How does a nanobody grip a helix whose exposed isoleucine, methionine and tyrosine lie among polar and charged loops? It must cover greasy side chains while giving the neighbouring polar groups partners to replace water. That is the problem posed by this site on a response regulator from Cyanobacteriota, a protein with a CheY-like receiver domain and a GGDEF domain. All structures and binding outcomes here are computed, not measured.

Target sequence: MSPSTVNCEPFATVEPETSPERLIQELAQLRLELEILQREKLDLEIMLENITEHADAIEVELRARNQDVQELNERLALANKELEQLASVDGLTGIANRRRFDMTLEREWKRLTRAQKPFSLILGDIDYFKRYNDTYGHQAGDYCLQKVCQACHACAKRATDLAARYGGEEIALILPDTDSIGAMYIAQEIRQRIRELNIKHEASPIGRTLSMSLGVATVIPHNRIQPTLLVNQADMALYQAKQNGRNRIILFDKSL

Starting nanobody: QWQLVESGGGLVQAGGSLRLSCTASGFPVSRFIVGWYRQTAGNEREWVAFILDNGATYYADSVEGRFTISRDNAKNTVYLQMNSLKPEDTAVYYCAAADPELARSSSGTYWGQGTPVTVSS

This is the structural model for those sequences.
């Protein structure tokens, strides 16, 4: 701060001339530098305010976008739930479809393999259903399927049971923890309920009312056998029921 | 106490006949599903015949036409009449009964202790 006192010594430098004129020139230089710095400070303050305003606007927009994303995710989850329900239910009959049957069979097989308990399956087919449709029309056939499938569903009363439309005119019942004696009881209950529907089938060569052929199979699941064995056994029994004149129950045995 | 007791097993020549009996104690056979199973050594039990509570009867294909299941409610007994016996019919024969109210659970099935049947050539 005191460069003027240091510069007043009588050496080869031009001190008398520079004392008052150097102070005026140094003040002018310092004022210029201060003015430059004050302008730079103001420019930075304006820039900071603009950045802050832009950041606030972005934050509002981001908050709105996040709310939209959350709403879309909720709608997507609901739509996925509805699709899963449709993918597991037969549209005509309202009972489980083939996809639900396959999933339930696999899940319950694993469970019963661990528990070492009997697992039964009933496969059923409506006797002469093509002839029924040809005689009464497809709308009557659809009504018939609805009634038959609901009657079969009524026999699958336990939470672990499943009645499913296995094919066009084929119905399946998954009966976990049910031995052959229990499965035959349920199969007979199905036949009785179908008889009680009293649906006329005058084009049937085996009777005047709608009937059903049933194949029943029972195994105790274990790691060396696949669920397809049980399905194949029930299907073989069902085939035999049809070959032996229809309108009957066949329980699979190894001599089939 | 609920029990099933099988009797009437034994040795018989091929082509011969036997009558198995299953007598129930503590419950009426007329209200139960009653059946016969058989088991050979090293194999699972296989069903042979059932009689349902409504009187309907069912037979394994290997025995149909040769075996007859019947019920005598007065004696609380179910019978298996086995005719035209073959060496392949050799097994331990078990009586089983299930309450229709519990028929959907394997824990609702009662078993006898078995009666051996041997069919000689």
């Amino acid at each position: 701060m005191s460069p003027s006192t240091v510069n007043c010594e009588p050496f080869a430098t031009v001190e008398p001339e520079t004392s008052p004129e150097r102070l005026i020139q140094e003040l002018a230089q310092l004022r210029l530098e201060l003015e430059i710095l004050q302008r730079e400070k103001l420019d930075l303050e304006i820039m900071l305010e603009n950045i802050t305003e832009h950041a606030d606007a972005i934050e509002v927009e981001l908050r709105a976008r996040n709310q939209d994303v959350q709403e879309l995710n909720e709608r997507l989850a609901l739509a996925n739930k509805e699709l899963e329900q449709l993918a597991s239910v037969d549209g005509l009959t309202g009972i489980a479809n083939r996809r639900r049957f396959d999933m339930t069979l696999e899940r319950e097989w694993k469970r019963l393999t661990r528990a070492q308990k009997p697992f039964s399956l009933i496969l059923g087919d409506i006797d002469y259903f093509k002839r029924y449709n040809d005689t009464y029309g497809h709308q009557a056939g659809d009504y018939c399927l609805q009634k038959v499938c609901q009657a079969c569903h009524a026999c699958a009363k336990r939470a672990t049971d499943l009645a499913a439309r296995y094919g066009g005119e084929e119905i399946a019942l998954i009966l976990p923890d049910t031995d052959s004696i229990g499965a035959m009881y349920i199969a007979q209950e199905i036949r009785q309920r179908i008889r009680e529907l009293n649906i006329k089938h005058e084009a049937s060569p085996i009777g005047r009312t709608l009937s059903m052929s049933l194949g029943v199979a029972t195994v105790i699941p274990h790691n060396r056998i696949q669920p397809t064995l049980l399905v194949n056994q029930a299907d073989m029994a069902l085939y035999q029921a049809k070959q032996n004149g229809r309108n009957r129950i066949i329980l699979f045995d190894k001599s089939l | 106490q609920w029990q099933l007791v099988e009797s009437g097993g034994g040795l018989v020549q091929a082509g011969g006949s036997l009558r198995l009996s299953c007598t129930a104690s503590g419950f009426p056979v007329s209200r139960f599903i009653v059946g016969w199973y058989r088991q050979t050594a090293g194999n699972e039990r296989e069903w042979v015949a059932f009689i349902l509570d409504n009187g309907a009867t069912y037979y394994a294909d290997s025995v149909e036409g040769r075996f007859t299941i019947s019920r005598d409610n007065a004696k609380n007994t179910v019978y298996l009449q086995m005719n035209s016996l073959k060496p392949e019919d050799t097994a331990v024969y078990y009586c089983a009964a299930a309450d229709p109210e519990l028929a959907r659970s394997s824990s609702g099935t009662y078993w006898g202790q078995g009666t051996p049947v041997t069919v000689s050539s």

Numbering runs sequentially along each chain, not by an antibody scheme. Each step makes one substitution in the current lead, the best nanobody so far.

## Step 1: position 33

Q: What does methionine in place of Ile33, in CDR1, do?

A: The variant is a poorer predicted binder. Both side chains rest against target Ile181 and Tyr185, so flexible methionine may cost more to hold still without reaching anything new.

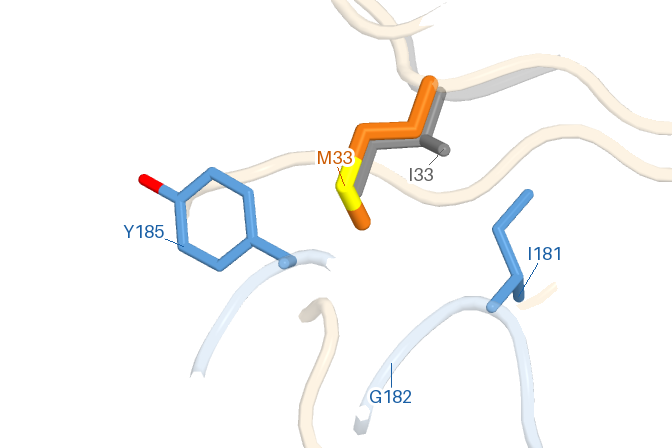
Methionine (orange) in place of Ile33 (gray), with target Ile181 and Tyr185 (blue). In every panel, a dashed line is a polar contact in that particular model; the discussion ignores those that don't recur across predictions.

## Step 2: position 103

Q: How does phenylalanine in place of Ala103, in CDR3, fare?

A: It is predicted to bind far more weakly. Alanine sits against target Tyr185, whereas the variant cannot be placed reliably. There may be no room for a ring.

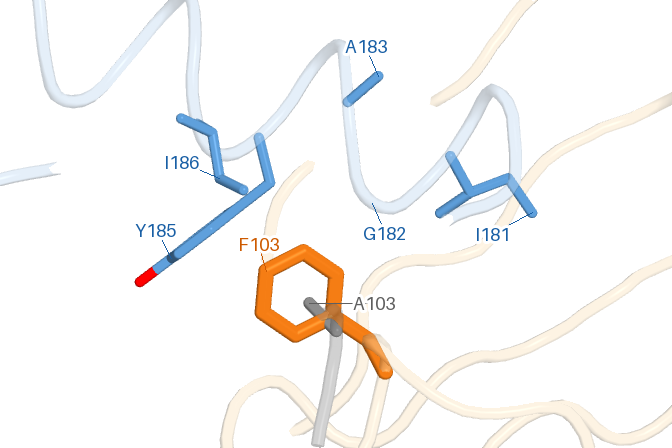
Phenylalanine in place of Ala103, with target Gly182, Tyr185 and Ile186.

## Step 3: position 105

Q: What follows from glycine in place of Ser105, in CDR3?

A: Predicted binding weakens. Serine only grazes target Arg158 and Asp177. Glycine adds a backbone hydrogen bond to Asp177, but binder Arg104 loses its bond to target Thr178, and binder Ser106 loses target Pro118 and one bond to Asp177. Binder Glu46 also nears the like-charged target Asp253. Glycine may loosen the loop.

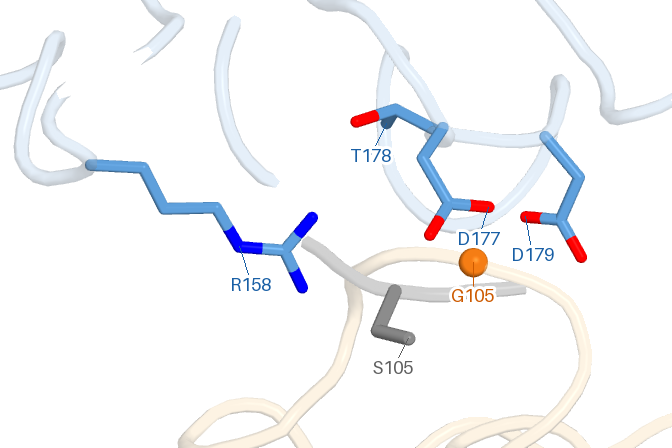
Glycine in place of Ser105, with target Arg158, Asp177 and Thr178.

## Step 4: position 53

Q: What about glutamate in place of Asp53, in CDR2?

A: This is a far poorer predicted binder. Aspartate brushes target Tyr185, while glutamate finds no lasting partner. Binder Ser106 again loses target Pro118 and a bond to Asp177, suggesting an indirect effect.

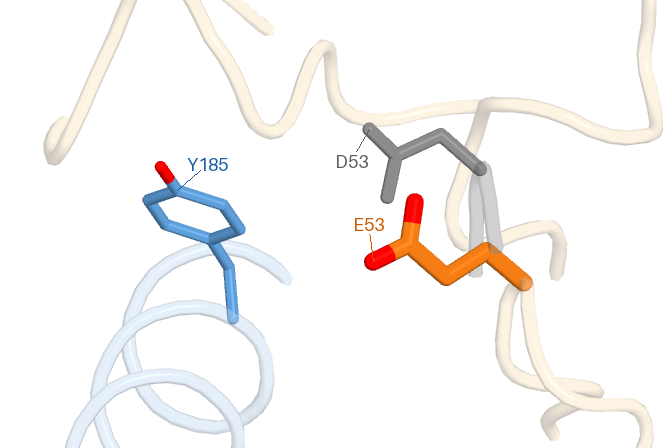
Glutamate in place of Asp53, with target Tyr185.

## Step 5: position 105

Q: How does leucine in place of Ser105 compare?

A: It is predicted to bind more weakly. Like serine, leucine hardly reaches target Arg158 and Asp177, so the contacts leave the loss unexplained.

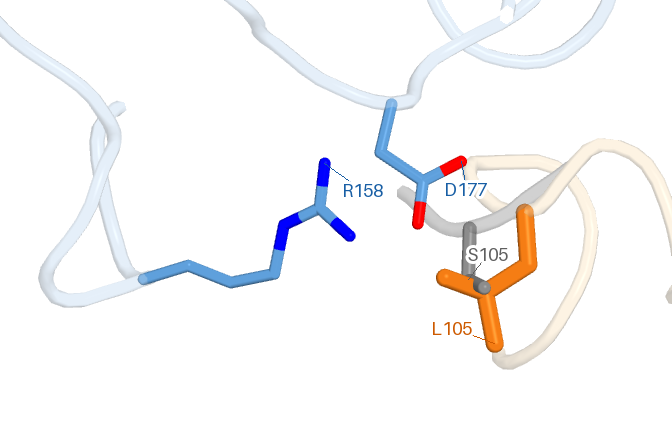
Leucine in place of Ser105, with target Arg158 and Asp177.

## Step 6: position 103

Q: What does proline in place of Ala103 do?

A: Predicted binding is much weaker. Alanine's contact with target Tyr185 gives way to an uncertain complex. Since phenylalanine also fails, the position may need both a small side chain and an ordinary backbone.

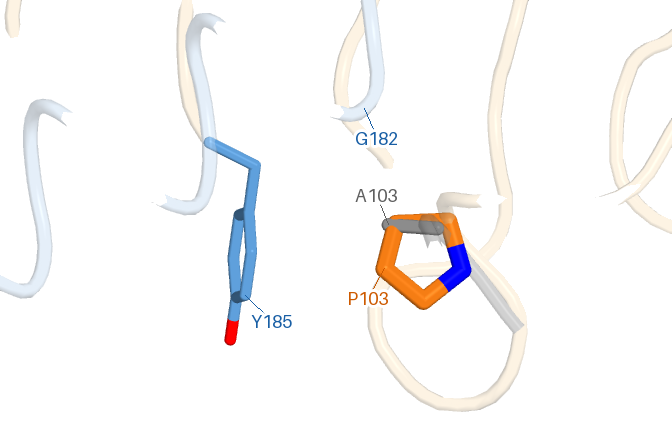
Proline in place of Ala103, with target Gly182 and Tyr185.

## Step 7: position 54

Q: What comes of leucine in place of Asn54, in CDR2?

A: The result is a poorer predicted binder. Either residue merely skims target Gln188. Binder Arg104 gains a hydrogen bond to target Thr178 while binder Ser106 loses one to target Asp177, possibly an unfavorable trade.

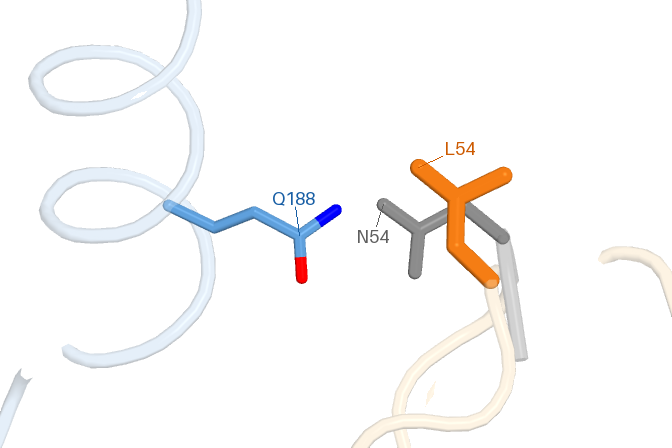
Leucine in place of Asn54, with target Gln188.

## Step 8: position 53

Q: How does tryptophan in place of Asp53 fare?

A: It is a much poorer predicted binder, with no dependable bound structure. Aspartate scarcely meets target Tyr185, yet both larger replacements fail, so it may help shape CDR2.

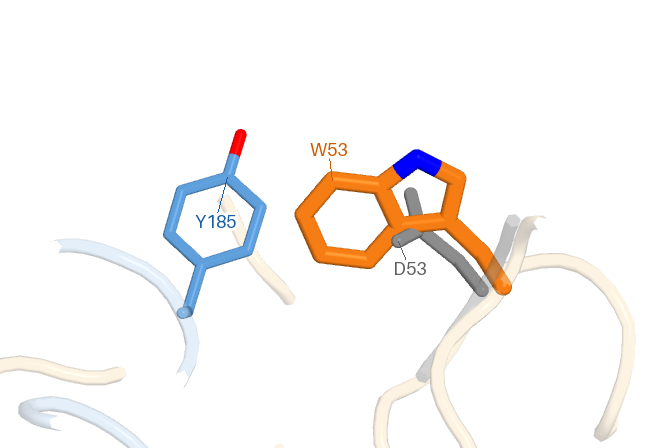
Tryptophan in place of Asp53, overlaid on the current lead's pose, with target Tyr185.

## Step 9: position 54

Q: What about arginine in place of Asn54?

A: The variant is predicted to bind far more weakly. Arginine trades a faint touch on target Gln188 for packing against Gln192, and the CDR3 hydrogen bonds shift as in step 7. Why the penalty exceeds leucine's is unclear from the contacts.

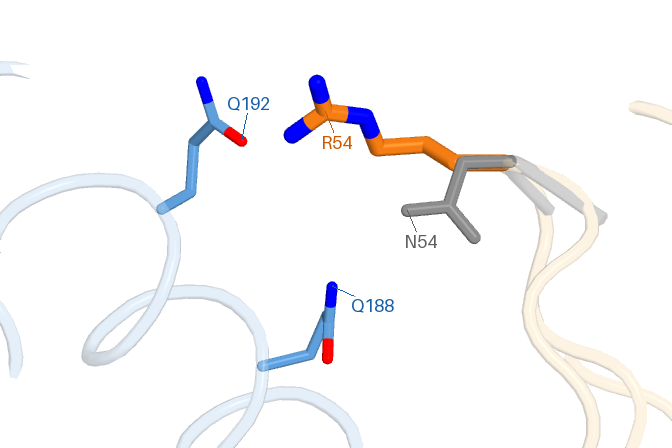
Arginine in place of Asn54, with target Gln188 and Gln192.

## Step 10: position 58

Q: What follows from lysine in place of Tyr58, in CDR2?

A: Predicted binding weakens sharply, and the complex becomes uncertain. Tyrosine covers target Met184 and Ile249 and hydrogen-bonds to Gln188. A flexible, charged chain probably cannot do both jobs.

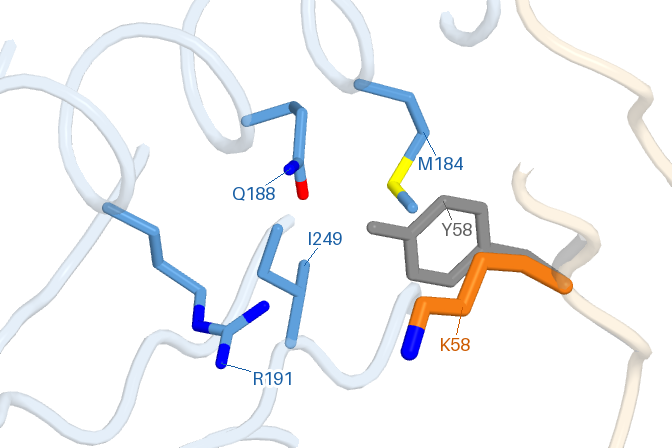
Lysine in place of Tyr58, overlaid on the current lead's pose, with target Met184, Gln188 and Ile249.

## Step 11: position 98

Q: What does isoleucine in place of Ala98, in CDR3, do?

A: It gives a far poorer predicted binder. Alanine lies against target Ile181, but the variant has no reliable placement. Branching next to the backbone may be hard to accommodate.

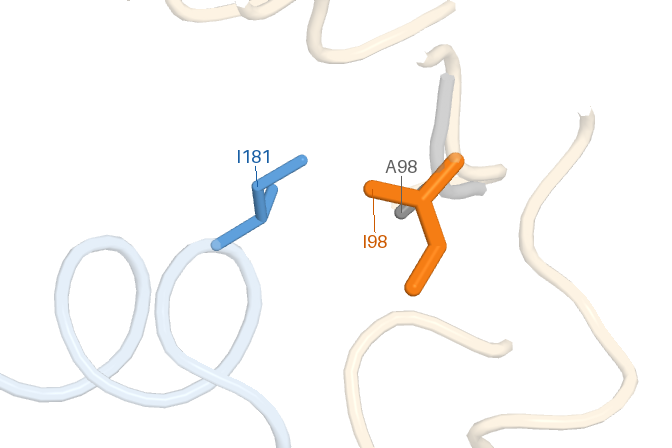
Isoleucine in place of Ala98, with target Ile181.

## Step 12: position 98

Q: How does leucine in place of Ala98 compare?

A: It is predicted to bind much more weakly. Leucine keeps the contact with target Ile181, which binder Tyr37 now also touches. However, framework residues Trp47, Ala60 and Asp61 lose contacts with target Phe252 and Asp253, as though the added bulk tilts this nanobody.

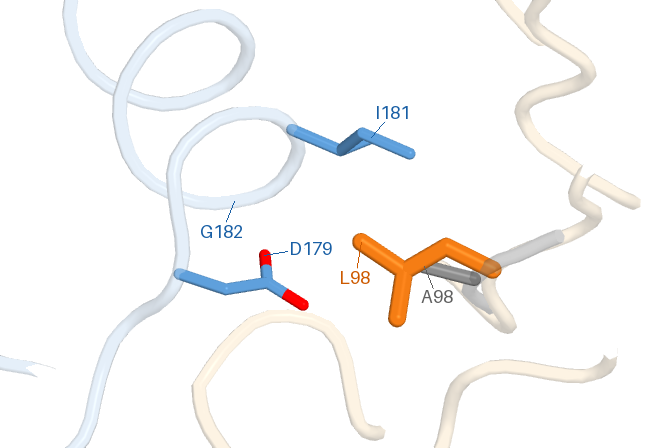
Leucine in place of Ala98, with target Asp179, Ile181 and Gly182.

## Step 13: position 52

Q: What comes of phenylalanine in place of Leu52, in CDR2?

A: This is a better predicted binder and becomes the current lead. Leucine leans only on target Gln188, whereas the ring also reaches Met184 and Tyr185, plausibly burying more of the greasy helix face. Binder Tyr37 and Tyr58 gain packing against target Ile181 and Gln188, respectively.

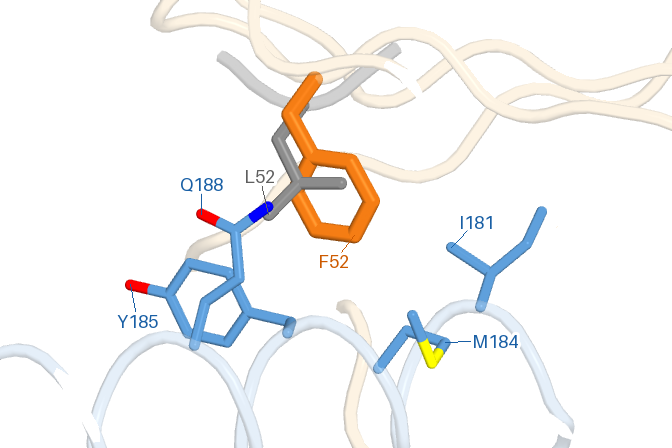
Phenylalanine in place of Leu52, with target Met184, Tyr185 and Gln188.

## Step 14: position 104

Q: What does serine in place of Arg104, in CDR3, do?

A: The variant is predicted to bind more tightly and is carried forward. In the current lead, arginine touches target Ile186 and forms a salt bridge with Asp161, but sits close to the positive Arg158. Serine gives up the first two while keeping the backbone hydrogen bonds to target Arg158 and Thr178. Relief from repulsion may outweigh those losses.

Elsewhere, binder Tyr37 exchanges packing on target Ile181 for a bond to its backbone. Binder Ser106 gains a backbone bond to target Asp177 and contact with Asp179.

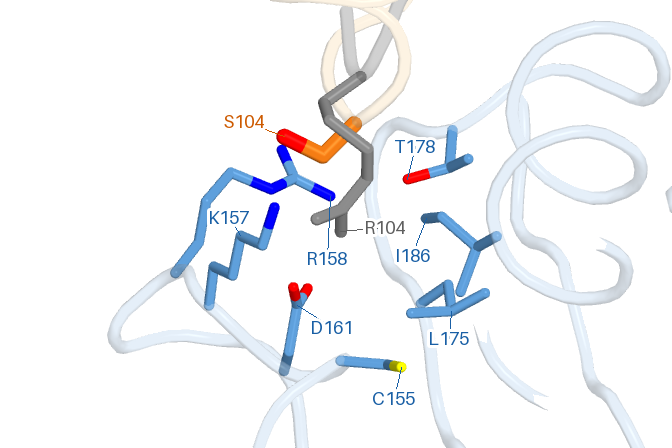
Serine in place of Arg104, with target Arg158, Asp161, Thr178 and Ile186.

## Step 15: position 98

Q: How does leucine in place of Ala98 fare in the current lead?

A: It gives a better predicted binder and is kept. Leucine meets target Ile181 as alanine does, perhaps covering it more fully, and the framework losses of step 12 do not recur. Binder Phe52, Ser104 or both apparently let it fit; no variant separates their effects.

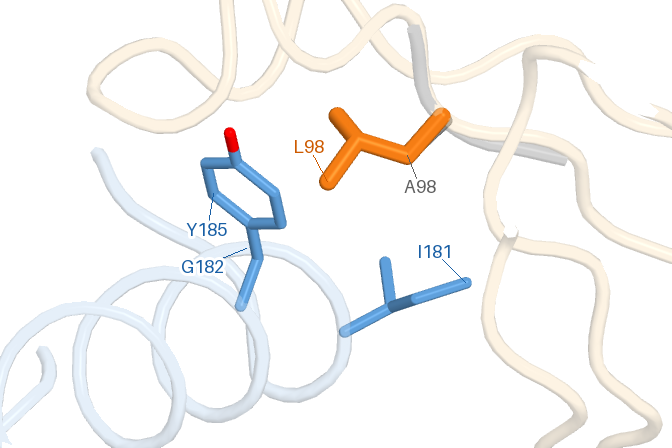
Leucine in place of Ala98, with target Ile181, Gly182 and Tyr185.

## Step 16: position 50

Q: What about tryptophan in place of Phe50, in CDR2?

A: It is predicted to bind far more weakly. Both rings contact target Ser180, Ile181, Met184 and Leu251, but binder Tyr37 loses its hydrogen bonds to Ser180 and Ile181, and binder Trp47 loses its bond to target Phe252. The larger ring may wedge the surfaces apart.

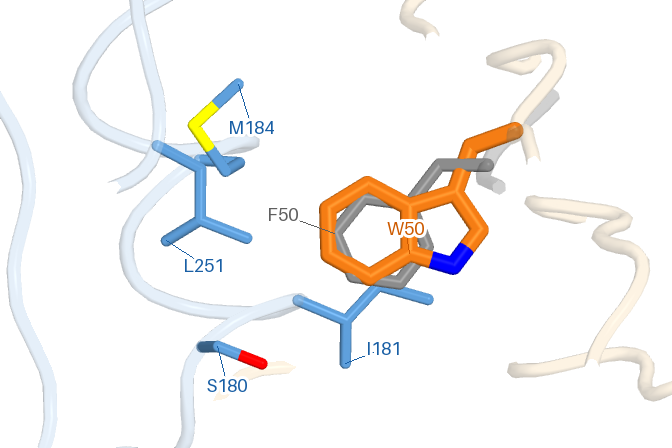
Tryptophan in place of Phe50, with target Ser180, Ile181, Met184 and Leu251.

## What this target wants

The best design carries Phe52, Leu98 and Ser104. It is a far better predicted binder than the start, with a confidently modelled interface.

Final nanobody: QWQLVESGGGLVQAGGSLRLSCTASGFPVSRFIVGWYRQTAGNEREWVAFIFDNGATYYADSVEGRFTISRDNAKNTVYLQMNSLKPEDTAVYYCAALDPELASSSSGTYWGQGTPVTVSS

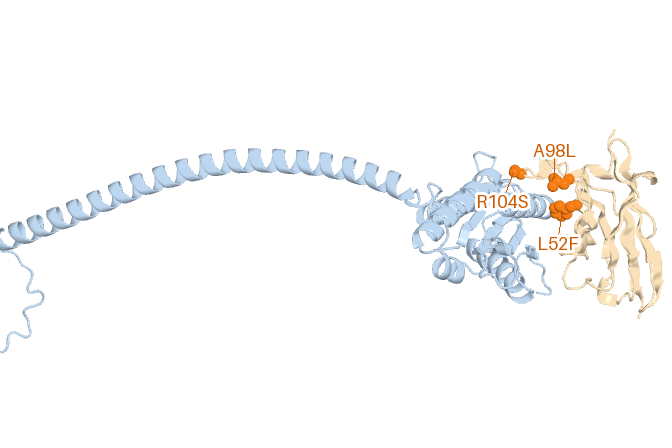
The final complex, with the target pale blue, the binder pale orange and the substituted side chains as orange spheres.

The predictions favor a closely fitted hydrophobic cover for target Ile181, Met184 and Tyr185. On the binder, that means phenylalanines at 50 and 52, tyrosine at 58, isoleucine at 33 and a small alanine at 103, alongside Pro100. Leucine at 98 helps only in a suitable background.

Around this core, they favor preserving the hydrogen bonds from framework Tyr37, Trp47 and Asp61 and from CDR3 Ser106. At 104, beside target Arg158, small, neutral serine is preferred to arginine.

They disfavor extra bulk at binder positions 50 and 103, proline at 103 and lysine at 58. They also favor keeping binder Asp53, Asn54 and Ser105: these hardly touch the target, yet every replacement tried weakens predicted binding.